# Fitting a nanobody to a tetratricopeptide repeat protein

Our target is a tetratricopeptide repeat protein from Prolixibacter, or possibly one domain of it. The site is mostly helical and mixes aromatic and aliphatic side chains with polar and charged ones.

Here is the target: MNEKLTKAKEAYERGELEEVFSILNNDEINELDSTVNMLLGMSYYKMQEWGKALNCFNAVVSVEPENKNAKGYIDMIQNILKFYHKDRYNP

And here is our starting nanobody: QVQLVESGGGLVQAGGSLRLSCAASGYTSSIVIIGWFRQAPGKEREGVAAMISVDDMPLYADSVKGRFTISRDKGKNTVYLQMDSLKPEDTATYYCAALVRDPSGRTDDHWGQGTQVTVSS

Modelled complex:
Amino acid sequence: MNEKLTKAKEAYERGELEEVFSILNNDEINELDSTVNMLLGMSYYKMQEWGKALNCFNAVVSVEPENKNAKGYIDMIQNILKFYHKDRYNP
Amino acid sequence: QVQLVESGGGLVQAGGSLRLSCAASGYTSSIVIIGWFRQAPGKEREGVAAMISVDDMPLYADSVKGRFTISRDKGKNTVYLQMDSLKPEDTATYYCAALVRDPSGRTDDHWGQGTQVTVSS
């Protein structure tokens, strides 16, 4: 688990977002893990997949209500949608 | 307050290029997002391109991807829209706009006066 998370963080730092998804989107990963959801959310954010990013960050906040990083991303996504496209739907 | 001043509009033939500038002044550290909208006669205003201030991430409308490039001048509060391979469909009034966060944490839209871009066939 920690080894996979380290590799995923390194892939994110290099901008290799497909590798992040390859490492983290599998059956052995705890989908409620806040560190996993932060990394997935940040990766979806870079891909401009606003709905998927929000789902990840909302999952973080549901477990860690005081997580300022996740709240910051949620606020930014809401500002983007308000300014640019209100109704963009992402399943 | 934030003020936005556009320049660089004009008349150009199809296939040509133009570069729009938006000079931002005032409390520019409060700008969260800055970018370009356009409105053609008889159409609704639409987003064209924007830049997120904290990380300079660009956003583009599908209709302009690969033809338009948004950029920011380092150390200055000027945002550019480079428009290449222009088509008659790009004819519109182009507005610089910014989403600004005030001291209370509330966000507001600020708009420039607009600059006309006309692309002849």

Numbering runs sequentially along each chain, without an antibody scheme. Every structure and binding outcome here comes from computation rather than experiment.

On the target, Y45, K46, Q48 and W50 form one patch, and D75, M76, N79, I80, K82, F83 and Y84 form another. The nanobody's CDR2 spans both, while CDR1 and CDR3 meet the second. We edit only the nanobody, and compare each mutant with the reference, the best design so far.

## CDR2 and its partners in CDR3

We begin with I52L and R101L. I52 rests against the target's M76 and I80, and R101 forms a salt bridge with its D75. The resulting complex is predicted to be bound less tightly than the reference. The mutant has no reliable pose, so we cannot inspect its contacts, but leucine cannot replace arginine's charge.

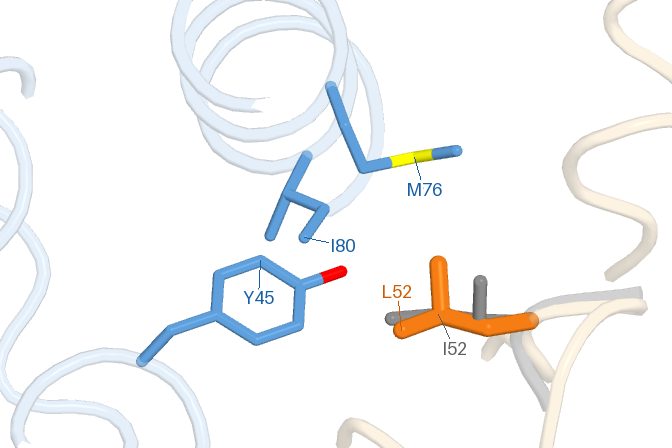
I52L beside the target's Y45, M76 and I80, with the old side chain gray, the new one orange and target residues blue. Dashes in these pictures mark polar contacts in a single prediction; the text counts only contacts that most of the models share.

Next come I52M and L59I. I52 again starts on M76 and I80, while L59 lies against the target's Q48, W50 and Y84. This mutant is expected to bind less tightly than the reference. M52 keeps the same partners, and I59 trades Q48 for I80. Elsewhere, the binder's A50 gains F83 and its V32 loses M76. Both edits preserve hydrophobicity, so shape may be the problem.

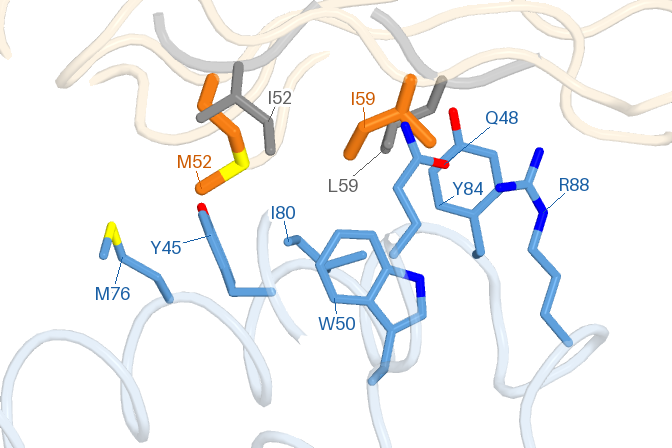
L59I and I52M among the target's Q48, W50, M76, I80 and Y84.

Now take M57I and L99S. M57 touches the target's Y45 and W50, and L99, in CDR3, touches N79 and F83. After these edits, the modelled complex is less stable, and its pose is uncertain. Isoleucine may lack methionine's flexible reach, or serine may be too polar beside F83.

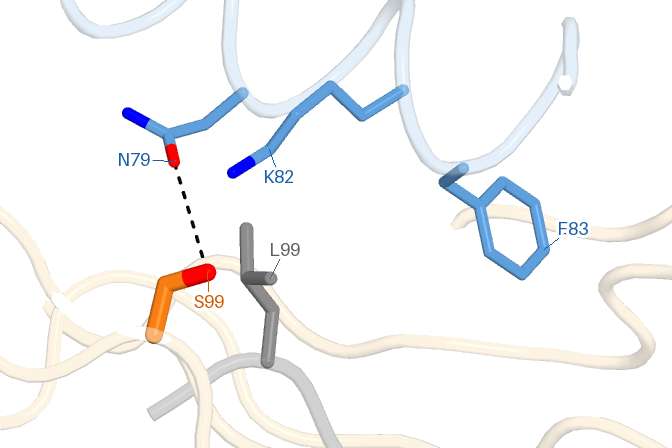
L99S near the target's N79, K82 and F83.

L59S and R101K change the leucine against the target's Q48, W50 and Y84 and the arginine paired with D75. The prediction is a large drop in binding, with no dependable pose. Serine offers the aromatic rings little surface, and lysine, though still positive, has a different reach and hydrogen-bonding geometry from arginine.

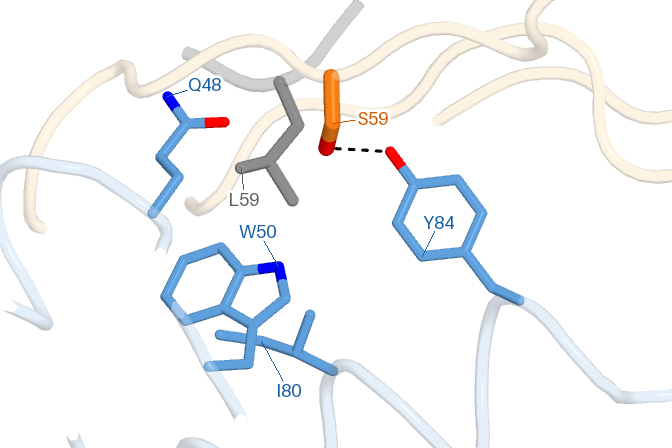
L59S with the target's Q48, W50, I80 and Y84.

D55L and M57H both sit in CDR2, where D55 grazes the target's Y45 and M57 lies against Y45 and W50. The computed complex is bound far less tightly than the reference and cannot be placed reliably. A rigid, polar histidine may fit poorly where methionine bends, though losing the aspartate could also matter.

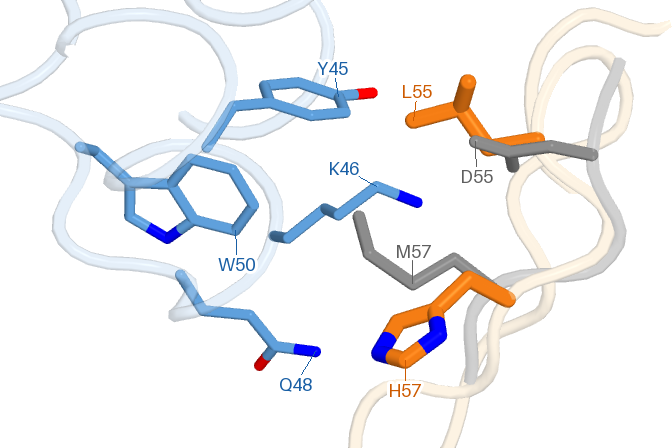
M57H and D55L, laid onto the earlier pose, by the target's Y45, K46, Q48 and W50.

I52F and L99F put rings at the positions facing the target's M76 and I80, and its N79 and F83, respectively. This mutant is expected to bind far less tightly. No trustworthy pose emerges, and crowding at either position is a plausible cause.

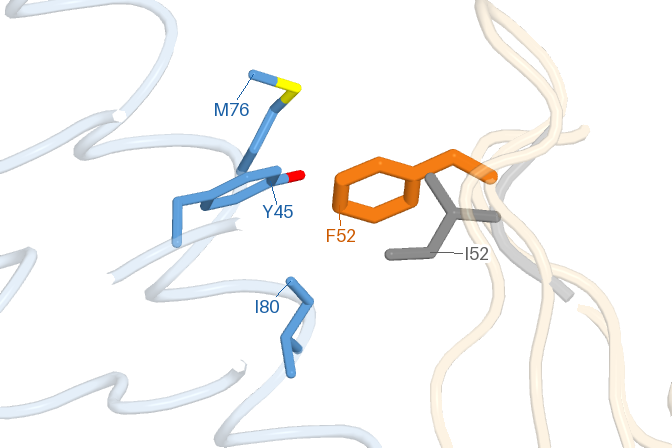
I52F beside the target's Y45, M76 and I80.

## Around the target's M76, I80 and F83

V32T changes a CDR1 residue resting on the target's M76, and V54L a CDR2 residue that just brushes it. The modelled complex becomes less stable. T32 only skims M76 and N79, and L54 still just brushes M76, although the binder's A50 gains F83. Threonine's hydroxyl probably weakens a nonpolar contact for which leucine does not compensate.

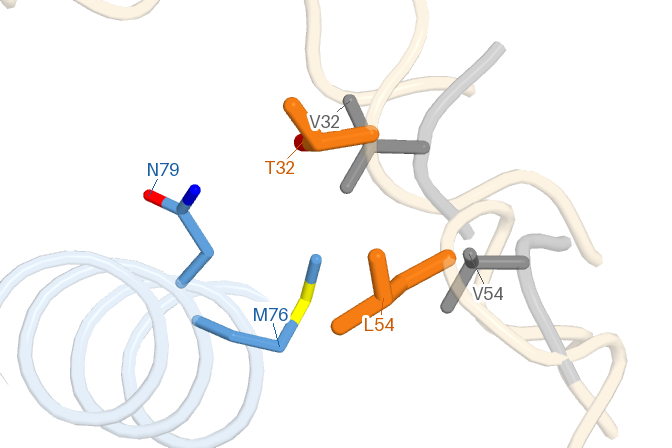
V32T and V54L near the target's M76 and N79.

Consider A50I with T107L. The binder's A50 touches the target's Y84, and T107, in CDR3, hydrogen-bonds to K82. The prediction is reduced binding, and the pose is unresolved. Isoleucine may crowd a space suited to alanine, while leucine has no hydroxyl for the hydrogen bond.

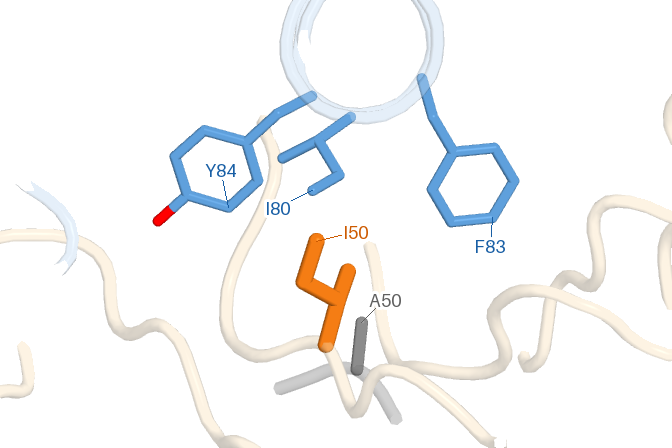
A50I with the target's I80, F83 and Y84.

I33M alters the CDR1 residue nestled among the target's N79, I80 and F83, and it comes with R101L at the D75 salt bridge. This complex is predicted to be bound less tightly than the reference. The pose shifts, M33 retains only I80, and L101 finds no steady partner. The binder's A97 and L99 lose F83, and T107 loses its bond to K82. Its A50 gains F83 and its E46 forms a salt bridge with the target's K86, but these apparently cannot make up for a loosened CDR3.

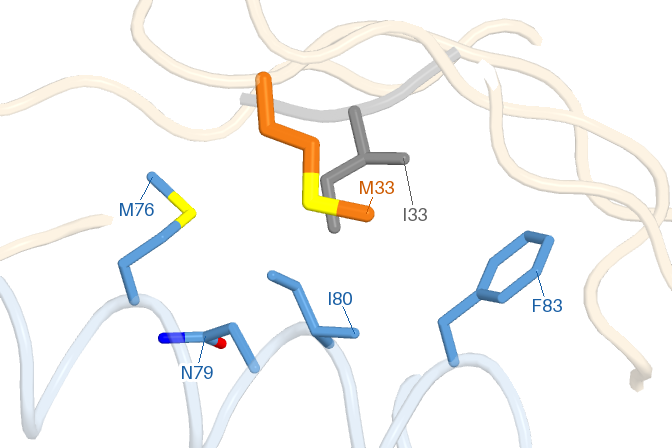
I33M among the target's M76, N79, I80 and F83.

Next we have I33A and A98L. I33 contacts the target's N79, I80 and F83, whereas A98, in CDR3, only grazes F83. We expect this mutant to bind far less tightly. It has no credible pose; alanine may leave a hollow, or leucine may disturb the loop.

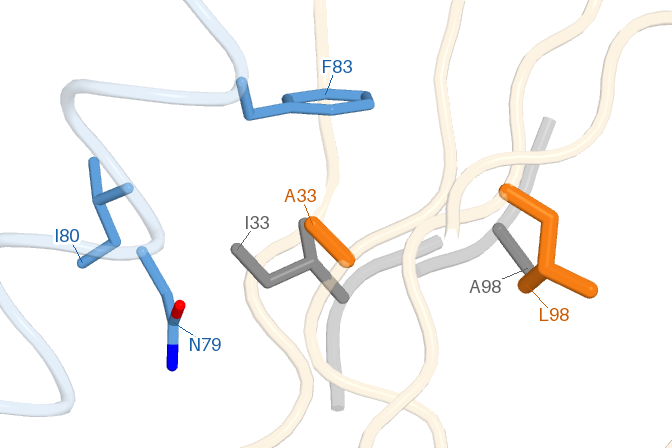
I33A and A98L by the target's N79, I80 and F83.

I33K and A98G revisit those same residues and contacts. The modelled complex is about as stable as the reference, which stays in place. In a shifted pose, K33 lies along the target's M76 and I80 and hydrogen-bonds to N79, while G98 makes no steady contact. The binder's A50 and L59 gain F83 as A97 and L99 lose it; M57 gains Q48, and L59 loses Y84. Lysine's carbon chain may stand in for isoleucine while its tip finds a polar partner.

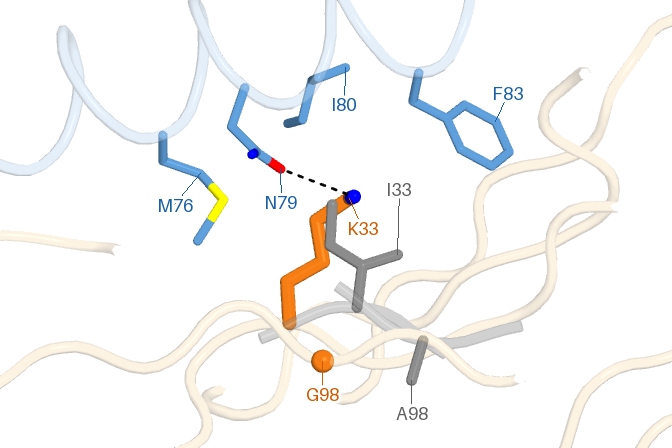
I33K and A98G with the target's M76, N79, I80 and F83.

V32I adds a carbon to a residue touching the target's M76, and I52V removes one from a residue touching M76 and I80. The prediction is enhanced binding, so both edits carry forward into a new reference. I32 now meets N79, V52 keeps M76 and I80, and the binder's A50 gains F83. The smaller valine may let the surfaces settle together, though we cannot separate the two edits.

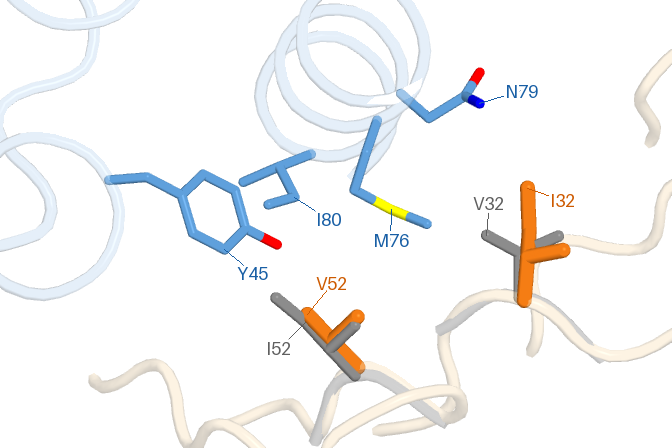
I52V and V32I beside the target's Y45, M76, N79 and I80.

On this reference, I33N changes the residue against the target's N79, I80 and F83, and R101Y the partner of D75. The computed complex is bound far less tightly, with no settled pose. Asparagine is polar without lysine's long carbon chain, and tyrosine cannot form a salt bridge; either could be costly.

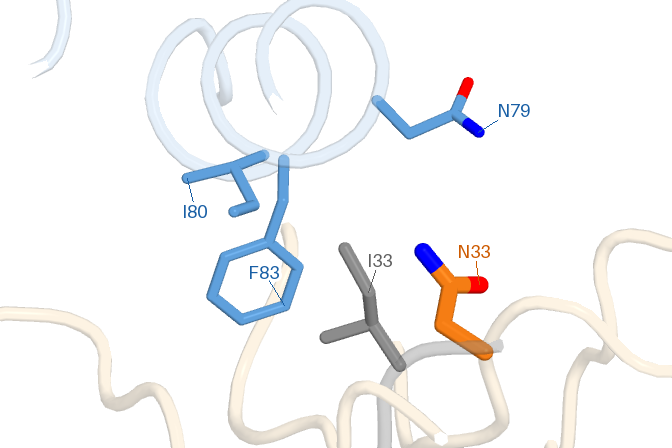
I33N near the target's N79, I80 and F83.

## CDR2 and the aromatic side chains

Now consider A50R and V52M. The binder's A50 touches the target's F83 and Y84, with a backbone hydrogen bond to Y84, and V52 contacts M76 and I80. This mutant is expected to bind far less tightly than the reference, and its placement is unreliable. Both edits add bulk, and arginine may also bury a charge among the rings.

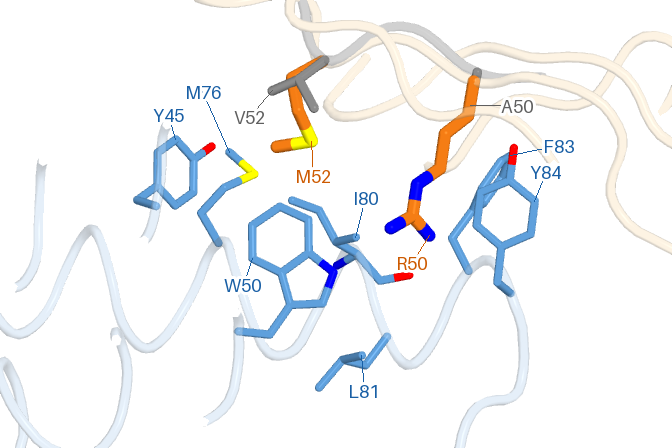
A50R and V52M, laid onto the earlier pose, with the target's M76, I80, F83 and Y84.

V52L changes the valine against the target's M76 and I80, and L59V the leucine that now touches its W50, I80 and Y84. With these edits, the modelled complex is less stable. L52 adds Y45 to its partners, and V59 trades I80 for Q48. The contacts alone do not explain the decline.

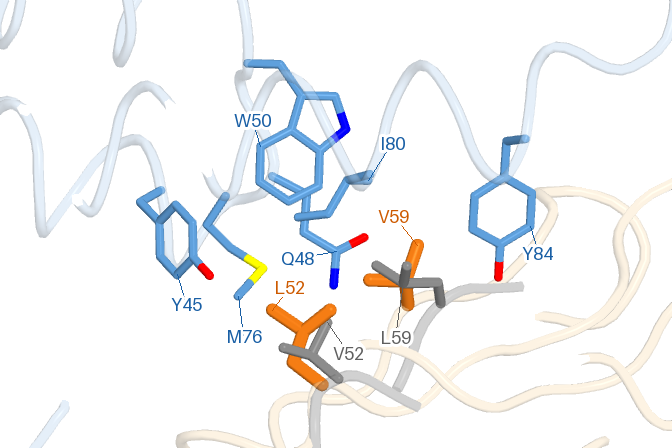
L59V and V52L among the target's Y45, Q48, W50, M76, I80 and Y84.

Then we have P58T and L99A. P58 makes a backbone hydrogen bond to the target's Q48, and L99 touches N79 and F83. The prediction is stronger binding, and this mutant becomes the reference. T58 preserves the backbone bond, and A99 keeps F83 while releasing N79. The binder's T107 switches its hydrogen bond from K82 to N79, D55 gains one to Y45, and L59 trades I80 for Q48. Alanine may make room for T107 while staying nonpolar, or removing proline may relax CDR2.

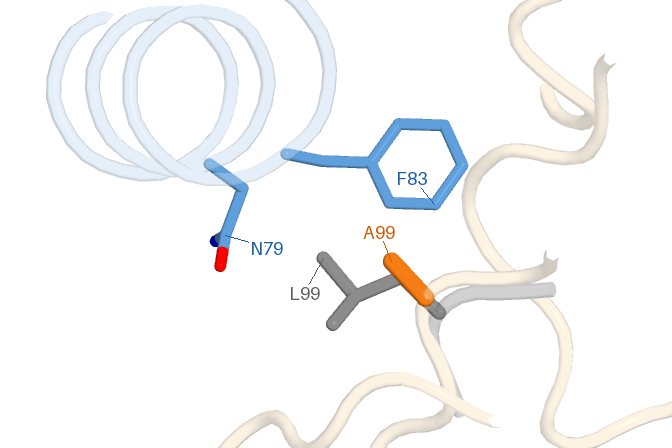
L99A beside the target's N79 and F83.

## The interface as a whole

The best design overall carries V32I, I52V, P58T and L99A. Its predicted binding is far better than the starting nanobody's, with moderate confidence in the modelled interface.

Its sequence is: QVQLVESGGGLVQAGGSLRLSCAASGYTSSIIIIGWFRQAPGKEREGVAAMVSVDDMTLYADSVKGRFTISRDKGKNTVYLQMDSLKPEDTATYYCAAAVRDPSGRTDDHWGQGTQVTVSS

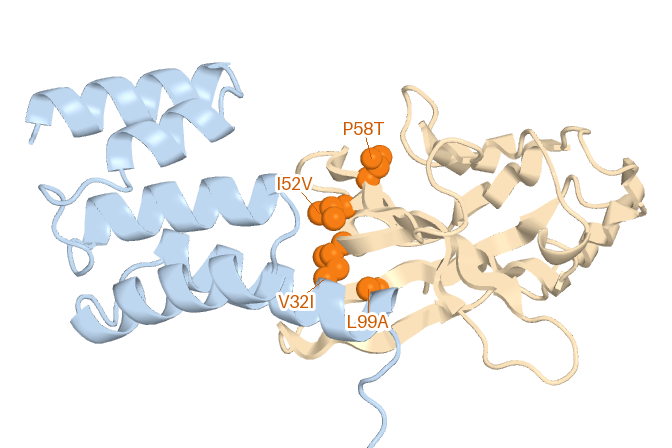
The final complex, with the target pale blue, the binder pale orange and side chains that differ from the start as orange spheres.

So what does this target want? Because the edits come in pairs, the lesson at any one position is an inference. The predictions favor closely fitted nonpolar side chains over the target's M76, N79, I80, F83 and Y84: isoleucine at binder positions 32 and 33, valine at 52, and alanine at 50 and 99, supported by F37 and A97. Lysine at 33 appears tolerable alongside G98, in a shifted pose.

At the target's Y45, Q48 and W50, the predictions favor keeping the binder's M57 and L59, with D55 and the backbone of T58 supplying hydrogen bonds. Across the site, they favor the binder's R101 paired with D75, and its T107 bonding to N79 and K82.

They argue against added bulk at binder positions 50, 52 and 99, short or short polar replacements at 33 and 59, and giving up the arginine at 101. This surface appears to reward a snug hydrophobic fit, held in place by polar contacts around it.